Student: The target is a hemerythrin domain-containing protein from Psychroflexus.

Target sequence: MSRPLKRHPALQPFSREHHQILLLGFKIRQGLKKEIEPERIVNYCLWFYKAYLKVHFEKEVQILSKVVSGNSDLIARLAANHQKVKGSLKTLTTSENSLKQFEKVIVSHVRLEERILFEELQSKLTPDAIQYLESTLKEQNFREHLQDVFWH

Starting minibinder: SIEDAIPQVFRLVEAIGPDGSDESLEVLDIVLDLFEVLYNSNPDVEELKKIIIKTLEALEKRAERAGSPKAKELLAELRELRRAVEENQ

The two are predicted to dock like this:
């Protein structure tokens, strides 16, 4: 069972971005529950990747590679999970099972980062790493796809 | 931002619905993940902390009424999260 831990302030911007990714999972589930035309849900997932998730993934690899020590398998694990999400998006169809599987992949990715990778990382942050993160990491502004808020 | 998070918590609670069926409880795991992430990334925002605690209490009551094996498992998780948030001052 997990318990909430205060995220190290230097990593909080990444965790705040993770709430939008979890909300994508919720929006997919609501679309399925409301029997929304599945193509609308797929289109939202594609939009969300281009508008938000791609940059989130790029920032995690680019910025965190500068603050993890030496031979970090943390960056490789992070990148592998980003590829799982990208691969799942590329094969995403309008079937309910495909949408459920994609939702599972994106939620599992957030859980891996929050519960395992960021816990490991923050326990090892040096003062130089903290300074780098505080000066470099900038939280994205999320601007909703107001053209189709199907989960309302 | 916090201004965005609070309305989304409210919308999530509405989505769960009142009946406590296994279907309505299916979203609770993602709601728990979301509350954990929101609290962990904004631990000093007192308004958010209060809303999370109140919402968890309401969800615990729904899970208690439902009584199914899934509801009992979720009840334990809800209580653990609420206790952890309450203990972090």
């Amino acid at each position: 069972m997990s318990r909430p831990l205060k995220r190290h302030p230097a990593l909080q911007p990444f965790s705040r971005e993770h709430h939008q990714i979890l909300l994508l999972g919720f929006k997919i589930r609501q679309g399925l529950k409301k029997e929304i035309e599945p193509e609308r849900i797929v289109n939202y997932c594609l939009w969300f990747y281009k508008a938000y998730l791609k940059v989130h993934f790029e920032k995690e690899v680019q910025i965190l590679s500068k603050v993890v020590s030496g031979n970090s398998d943390l960056i490789a694990r992070l990148a592998a999970n980003h590829q799982k999400v990208k691969g799942s998006l590329k094969t995403l169809t309008t079937s309910e099972n495909s949408l459920k599987q994609f939702e599972k992949v994106i939620v599992s990715h957030v859980r891996l980062e929050e519960r395992i990778l960021f816990e490991e990382l923050q326990s090892k942050l040096t003062p130089d790493a903290i300074q780098y993160l505080e000066s470099t990491l900038k939280e994205q502004n999320f601007r909703e796809h107001l053209q189709d808020v199907f989960w309302h | 931002s916090i201004e965005d998070a609070i309305p989304q918590v409210f919308r999530l609670v509405e989505a769960i619905g009142p009946d406590g069926s296994d279907e309505s409880l299916e979203v609770l795991d993602i709601v728990l993940d979301l509350f954990e992430v929101l609290y962990n990334s904004n631990p000093d925002v007192e308004e958010l902390k209060k809303i999370i605690i109140k919402t968890l209490e309401a969800l615990e009551k729904r899970a208690e009424r439902a009584g199914s094996p899934k509801a009992k498992e979720l009840l334990a998780e809800l209580r653990e999260l609420r206790r952890a948030v309450e203990e972090n001052q």

Tutor: Every structure and binding outcome here is computed, not measured.

Student: What does I30V do as a first step?

Tutor: Predicted binding is essentially unchanged. In the binder's second helix, Ile30 rests against the target's Gly25, Phe26 and Val107, while the shorter valine meets its Arg29 instead. The exchange brings no advantage, so the starting design remains the running best.

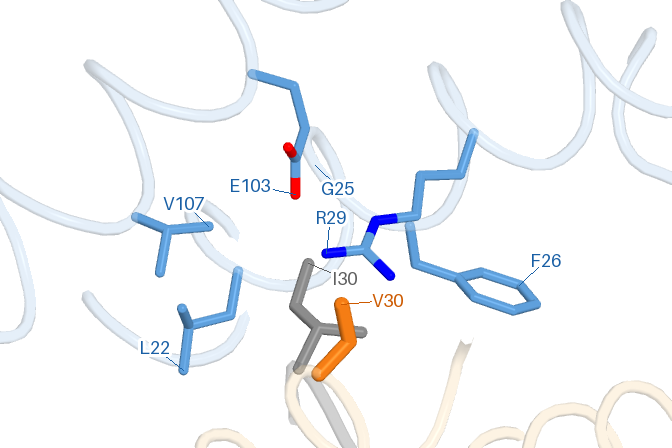
I30V near the target's Gly25, Phe26, Arg29 and Val107, with the old side chain gray, the new one orange and target residues blue. The close-ups each come from a single predicted structure, whose polar contacts are dashed; a bond that most other predictions lack is treated as absent in the text.

Student: And L34M, a turn along that helix?

Tutor: It is predicted to be harmless, but isn't kept. Methionine preserves leucine's contacts with the target's His19, Leu22 and Leu23 and also reaches Phe26. Meanwhile the binder's Asp29 loses its salt bridge to the target's Arg111, perhaps offsetting that gain.

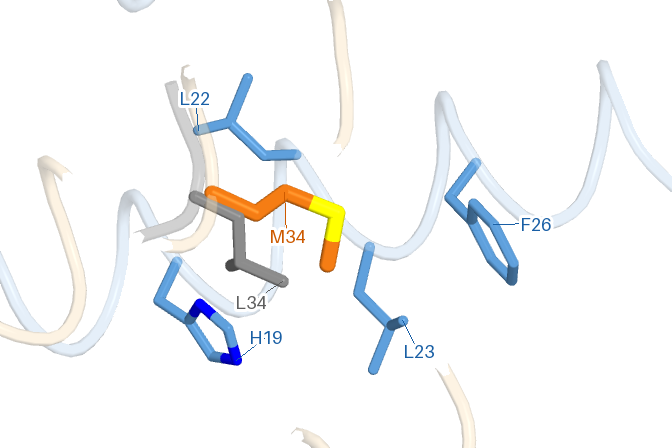
L34M with the target's His19, Leu22, Leu23 and Phe26.

Student: What about E36D+N40L?

Tutor: Predicted binding is greatly reduced. Shortening the binder's Glu36 trades a salt bridge with the target's Arg115 for one with Arg3. Leucine at 40 still touches the target's N-terminal loop, but loses asparagine's hydrogen bond to the Leu5 backbone. Either edit could be responsible.

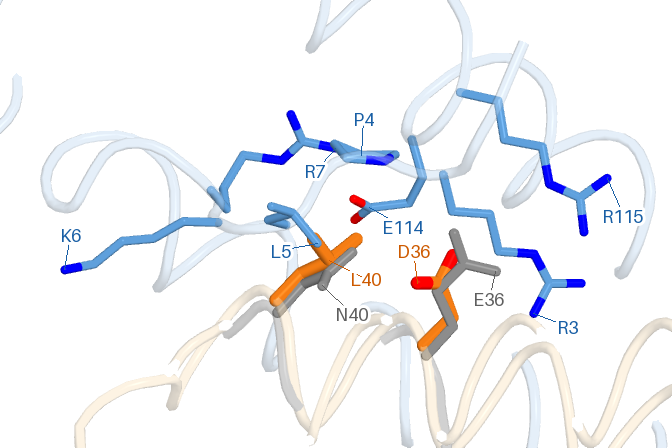
E36D+N40L near the target's Arg3, Leu5 and Arg115.

Student: How does S1T+Q89L fare, at the binder's two ends?

Tutor: It ranks far lower. Ser1 only grazes the target's Glu139, and Gln89 its Lys6; neither replacement makes a lasting contact. Elsewhere, the binder's Asn40 and Pro43 lose touch with the target's Pro4 and Lys6, respectively, as new hydrogen bonds form to Lys6. That rearrangement may matter, but hardly explains so large a drop.

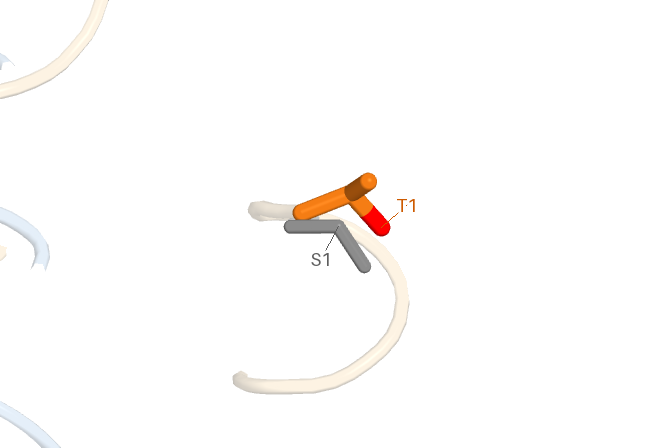
S1T, with no target residue close enough to draw.

Student: And D44A?

Tutor: Predicted binding stays about level. Neither side chain at this binder loop position steadily touches the target. Nearby, the binder's Asn40 shifts its hydrogen bonding from the target's Leu5 to Lys6 and Arg7, without evident benefit.

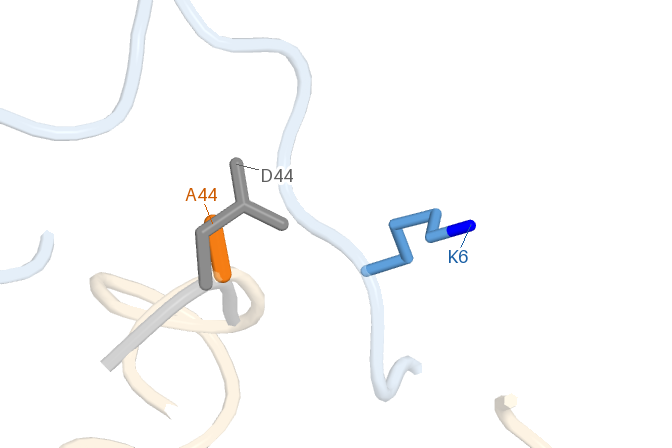
D44A near the target's Lys6.

Student: What happens with S1H+N40D?

Tutor: The pair is predicted to be harmless, leaving the starting design as the running best. The binder's His1 finds no stable partner. Its Asp40 keeps the backbone hydrogen bond to the target's Arg7, but loses the one to Leu5 and sits near the target's similarly charged Glu114. So losing the Leu5 bond need not be costly.

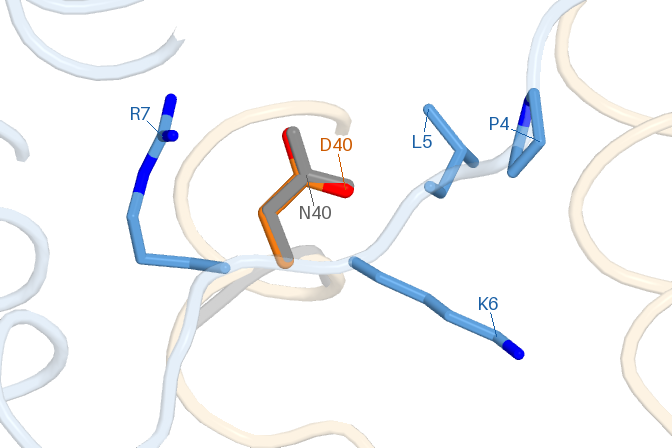
N40D beside the target's Pro4, Leu5, Lys6 and Arg7.

Student: What does Q89W do?

Tutor: This is expected to be a much weaker binder. Where glutamine brushes the target's Lys6, tryptophan lies against Pro4. As with S1T+Q89L, the binder's Asn40 and Pro43 lose their contacts with Pro4 and Lys6. I infer that a large hydrophobic residue at this end unsettles the fit against the target's loop.

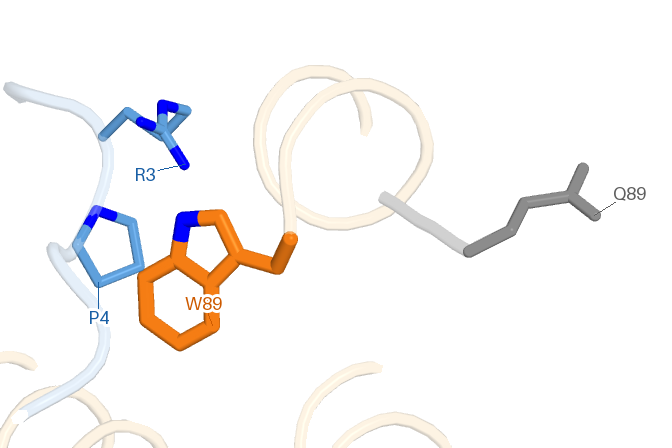
Q89W near the target's Arg3 and Pro4, with the old binder laid onto the new pose.

Student: How about N40R?

Tutor: Predicted binding is improved, and this becomes the running best. Like asparagine, the binder's Arg40 hydrogen-bonds to the backbone of the target's Leu5 and Arg7, but it also forms a salt bridge with Glu119. Its length and charge probably account for the gain, despite the positive Arg7 nearby. The binder's Gln89 also gains a backbone hydrogen bond to the target's Lys6.

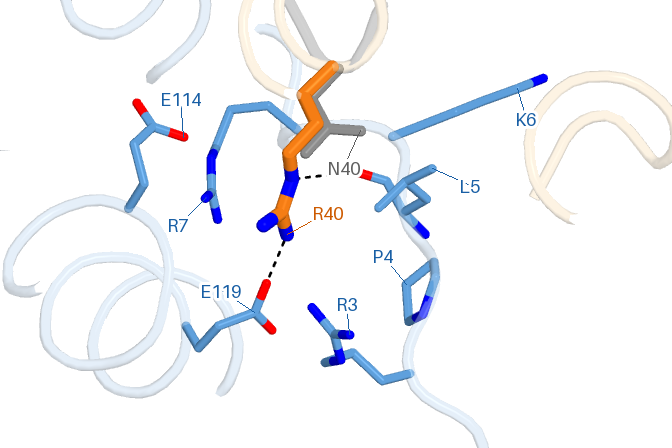
N40R with the target's Leu5, Arg7, Glu114 and Glu119.

Student: With Arg40 in place, what about A15L+P43V?

Tutor: That ranks lower. In the binder's first helix, Leu15 keeps alanine's contact with the target's Phe26 and adds Gln30, but loses a backbone hydrogen bond to Lys33. In the binder's loop, Val43 meets the target's Arg16, whereas proline touches Lys6. The salt bridge from binder Glu36 to target Arg115 also goes. This step cannot separate the two edits.

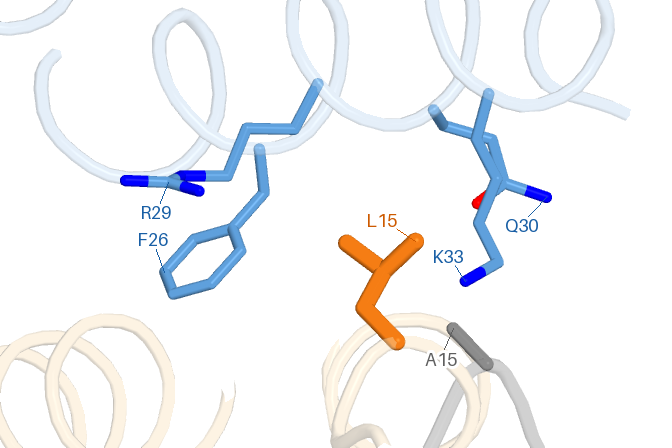
A15L near the target's Phe26, Gln30 and Lys33.

Student: And R11S+R40Y?

Tutor: Predicted binding is reduced. Serine at binder position 11 gives up arginine's hydrogen bond and contact with the target's His152. Tyrosine at 40 lies along the target's loop but loses the Leu5 hydrogen bond and the Glu119 salt bridge. That fits a preference for arginine at 40, though Ser11 may contribute.

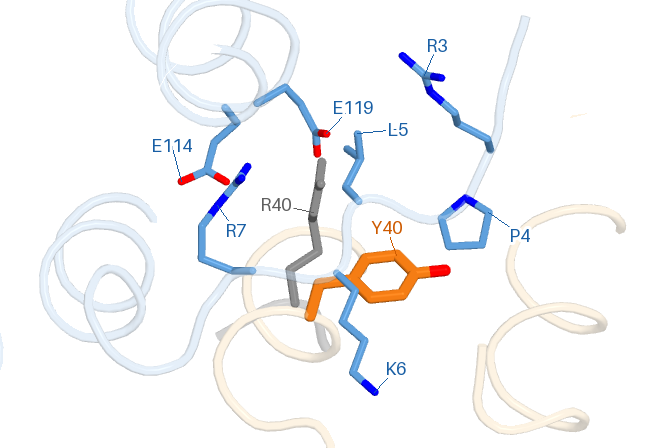
R40Y with the target's Pro4, Leu5, Lys6 and Glu119.

Student: What does R11M+S41G do?

Tutor: It is expected to be a stronger binder, and becomes the running best. The binder's Met11 leaves the target's His152 for Phe26, a suitable partner for a flexible hydrophobic chain. Gly41, ending the second helix, sheds serine's contacts with the target's Ser15 and Arg16 but keeps the backbone hydrogen bond to Arg16. The binder's Arg40 adds a salt bridge to the target's Glu114. Neither edit can take the credit alone.

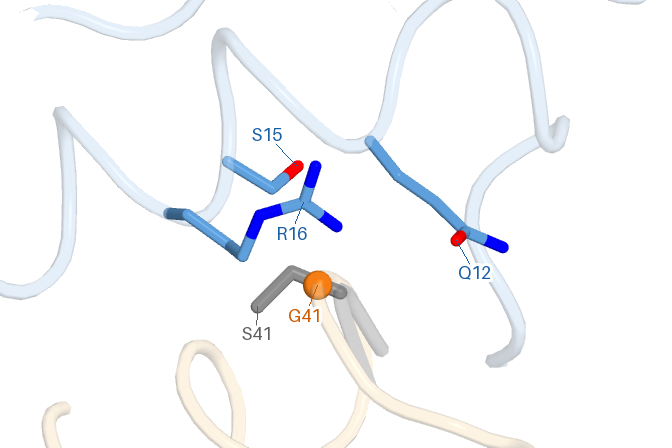
S41G near the target's Gln12, Ser15 and Arg16.

Student: What about reversing a charge with D29R?

Tutor: It ranks about the same and isn't kept. The binder's Asp29 forms a salt bridge with the target's Arg29; arginine loses it and sits near the target's positive Arg111. The contacts don't explain why this is tolerated, but the bridge seems dispensable.

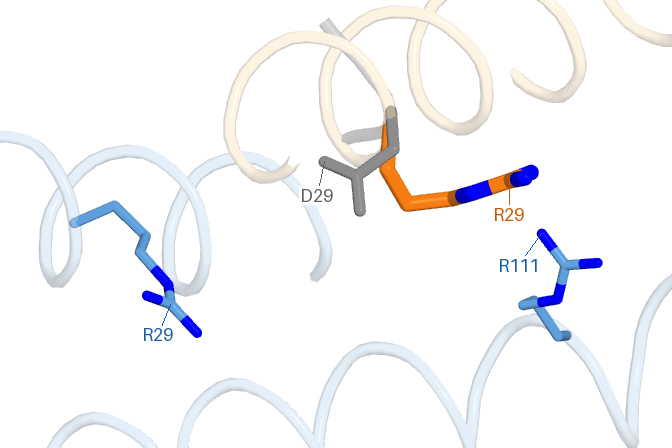
D29R with the target's Arg29 and Arg111.

Student: And E26D?

Tutor: Predicted binding is essentially unchanged. Binder position 26 hydrogen-bonds to the target's Arg29 through its backbone both before and after, which is probably why shortening the side chain matters little.

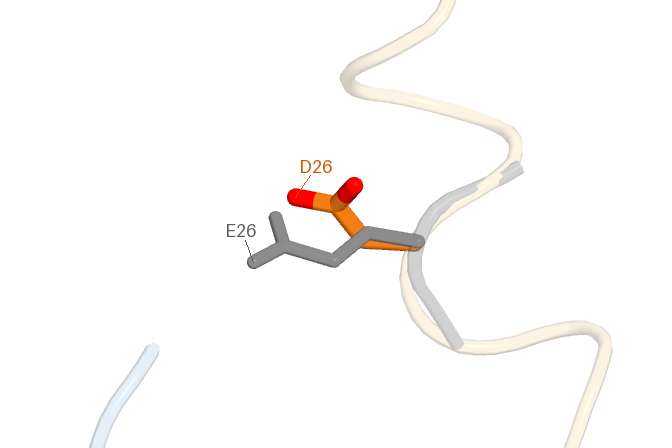
E26D, with no target residue close enough to draw.

Student: How does V37N fare?

Tutor: It is predicted to be harmless. The binder's Val37 nestles among the target's Ser15, His18, His19, Leu22 and Glu114. Asparagine loses the histidine contacts but hydrogen-bonds to the Ser15 backbone, which may compensate in this partly polar site. The binder's Arg40 also loses its bridge to the target's Glu119. Valine stays.

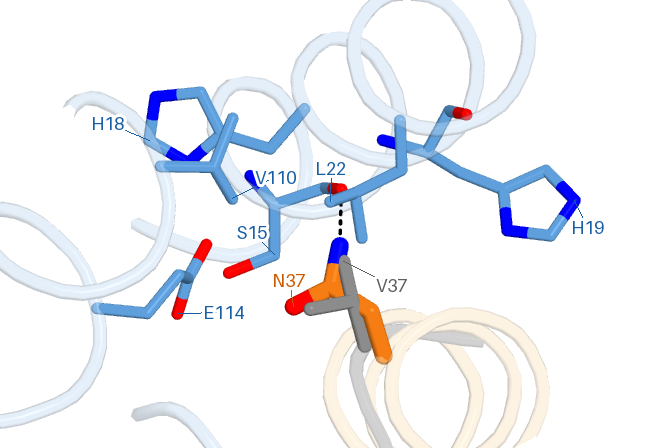
V37N among the target's Ser15, His18, His19, Leu22 and Glu114.

Student: What about L34V?

Tutor: The design ranks roughly level with the running best. The smaller valine gives up the target's His19 and Phe26 but holds Leu22 and Leu23. Since methionine is tolerated too, hydrophobic contact with those leucines may matter more than size.

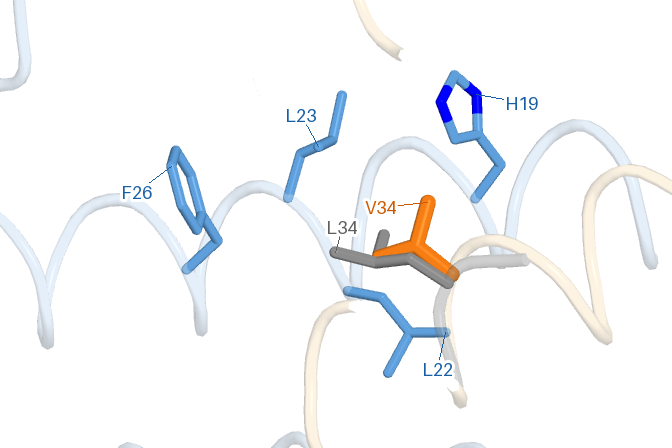
L34V with the target's His19, Leu22, Leu23 and Phe26.

Student: And L12F?

Tutor: Again, predicted binding is about unchanged. In the binder's first helix, phenylalanine keeps leucine's contact with the target's Phe26 and extends to Leu23. The extra coverage brings no evident gain, so leucine stays.

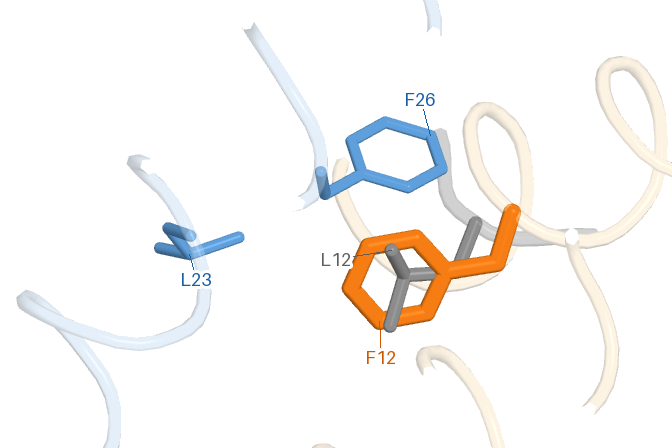
L12F beside the target's Leu23 and Phe26.

Student: Which design is best overall?

Tutor: The one carrying R11M+N40R+S41G. It ranks far higher than the start, with a confidently predicted interface.

Its sequence is: SIEDAIPQVFMLVEAIGPDGSDESLEVLDIVLDLFEVLYRGNPDVEELKKIIIKTLEALEKRAERAGSPKAKELLAELRELRRAVEENQ

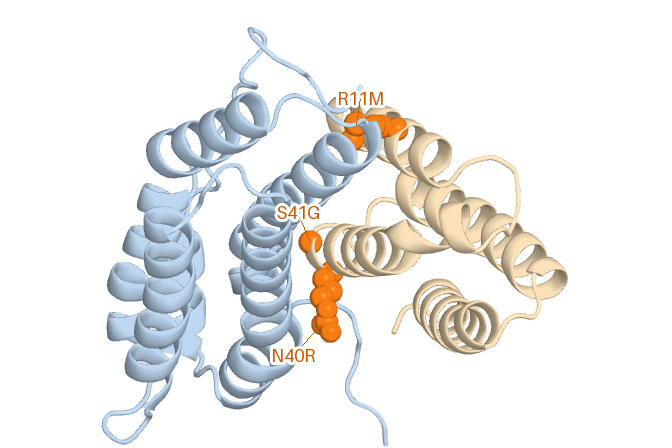
The final complex, with the target pale blue, the binder pale orange and side chains that differ from the start as orange spheres.

Student: What does this target want from a binder?

Tutor: The predictions favor a hydrophobic face over the target's Leu22, Leu23 and Phe26, supplied by the binder's Met11, Leu12, Ala15, Ile30, Leu34 and Val37. Modest size changes at 12, 30 and 34 are tolerated, as is asparagine at 37.

Beside that face, they favor arginine at binder position 40, bonding to the target's loop backbone and reaching Glu114 and Glu119. Glycine at 41 is favored together with Met11. The binder's acidic Asp33 and Glu36 meet the target's Arg115, with Asp33 also reaching Arg111, whereas the charge at binder position 29 seems optional.

The predictions argue against tryptophan at binder position 89, and possibly leucine. They also disfavor E36D+N40L, A15L+P43V and R11S+R40Y, though only as pairs. All of these alter contacts with the target's N-terminal loop, so that fit looks worth protecting.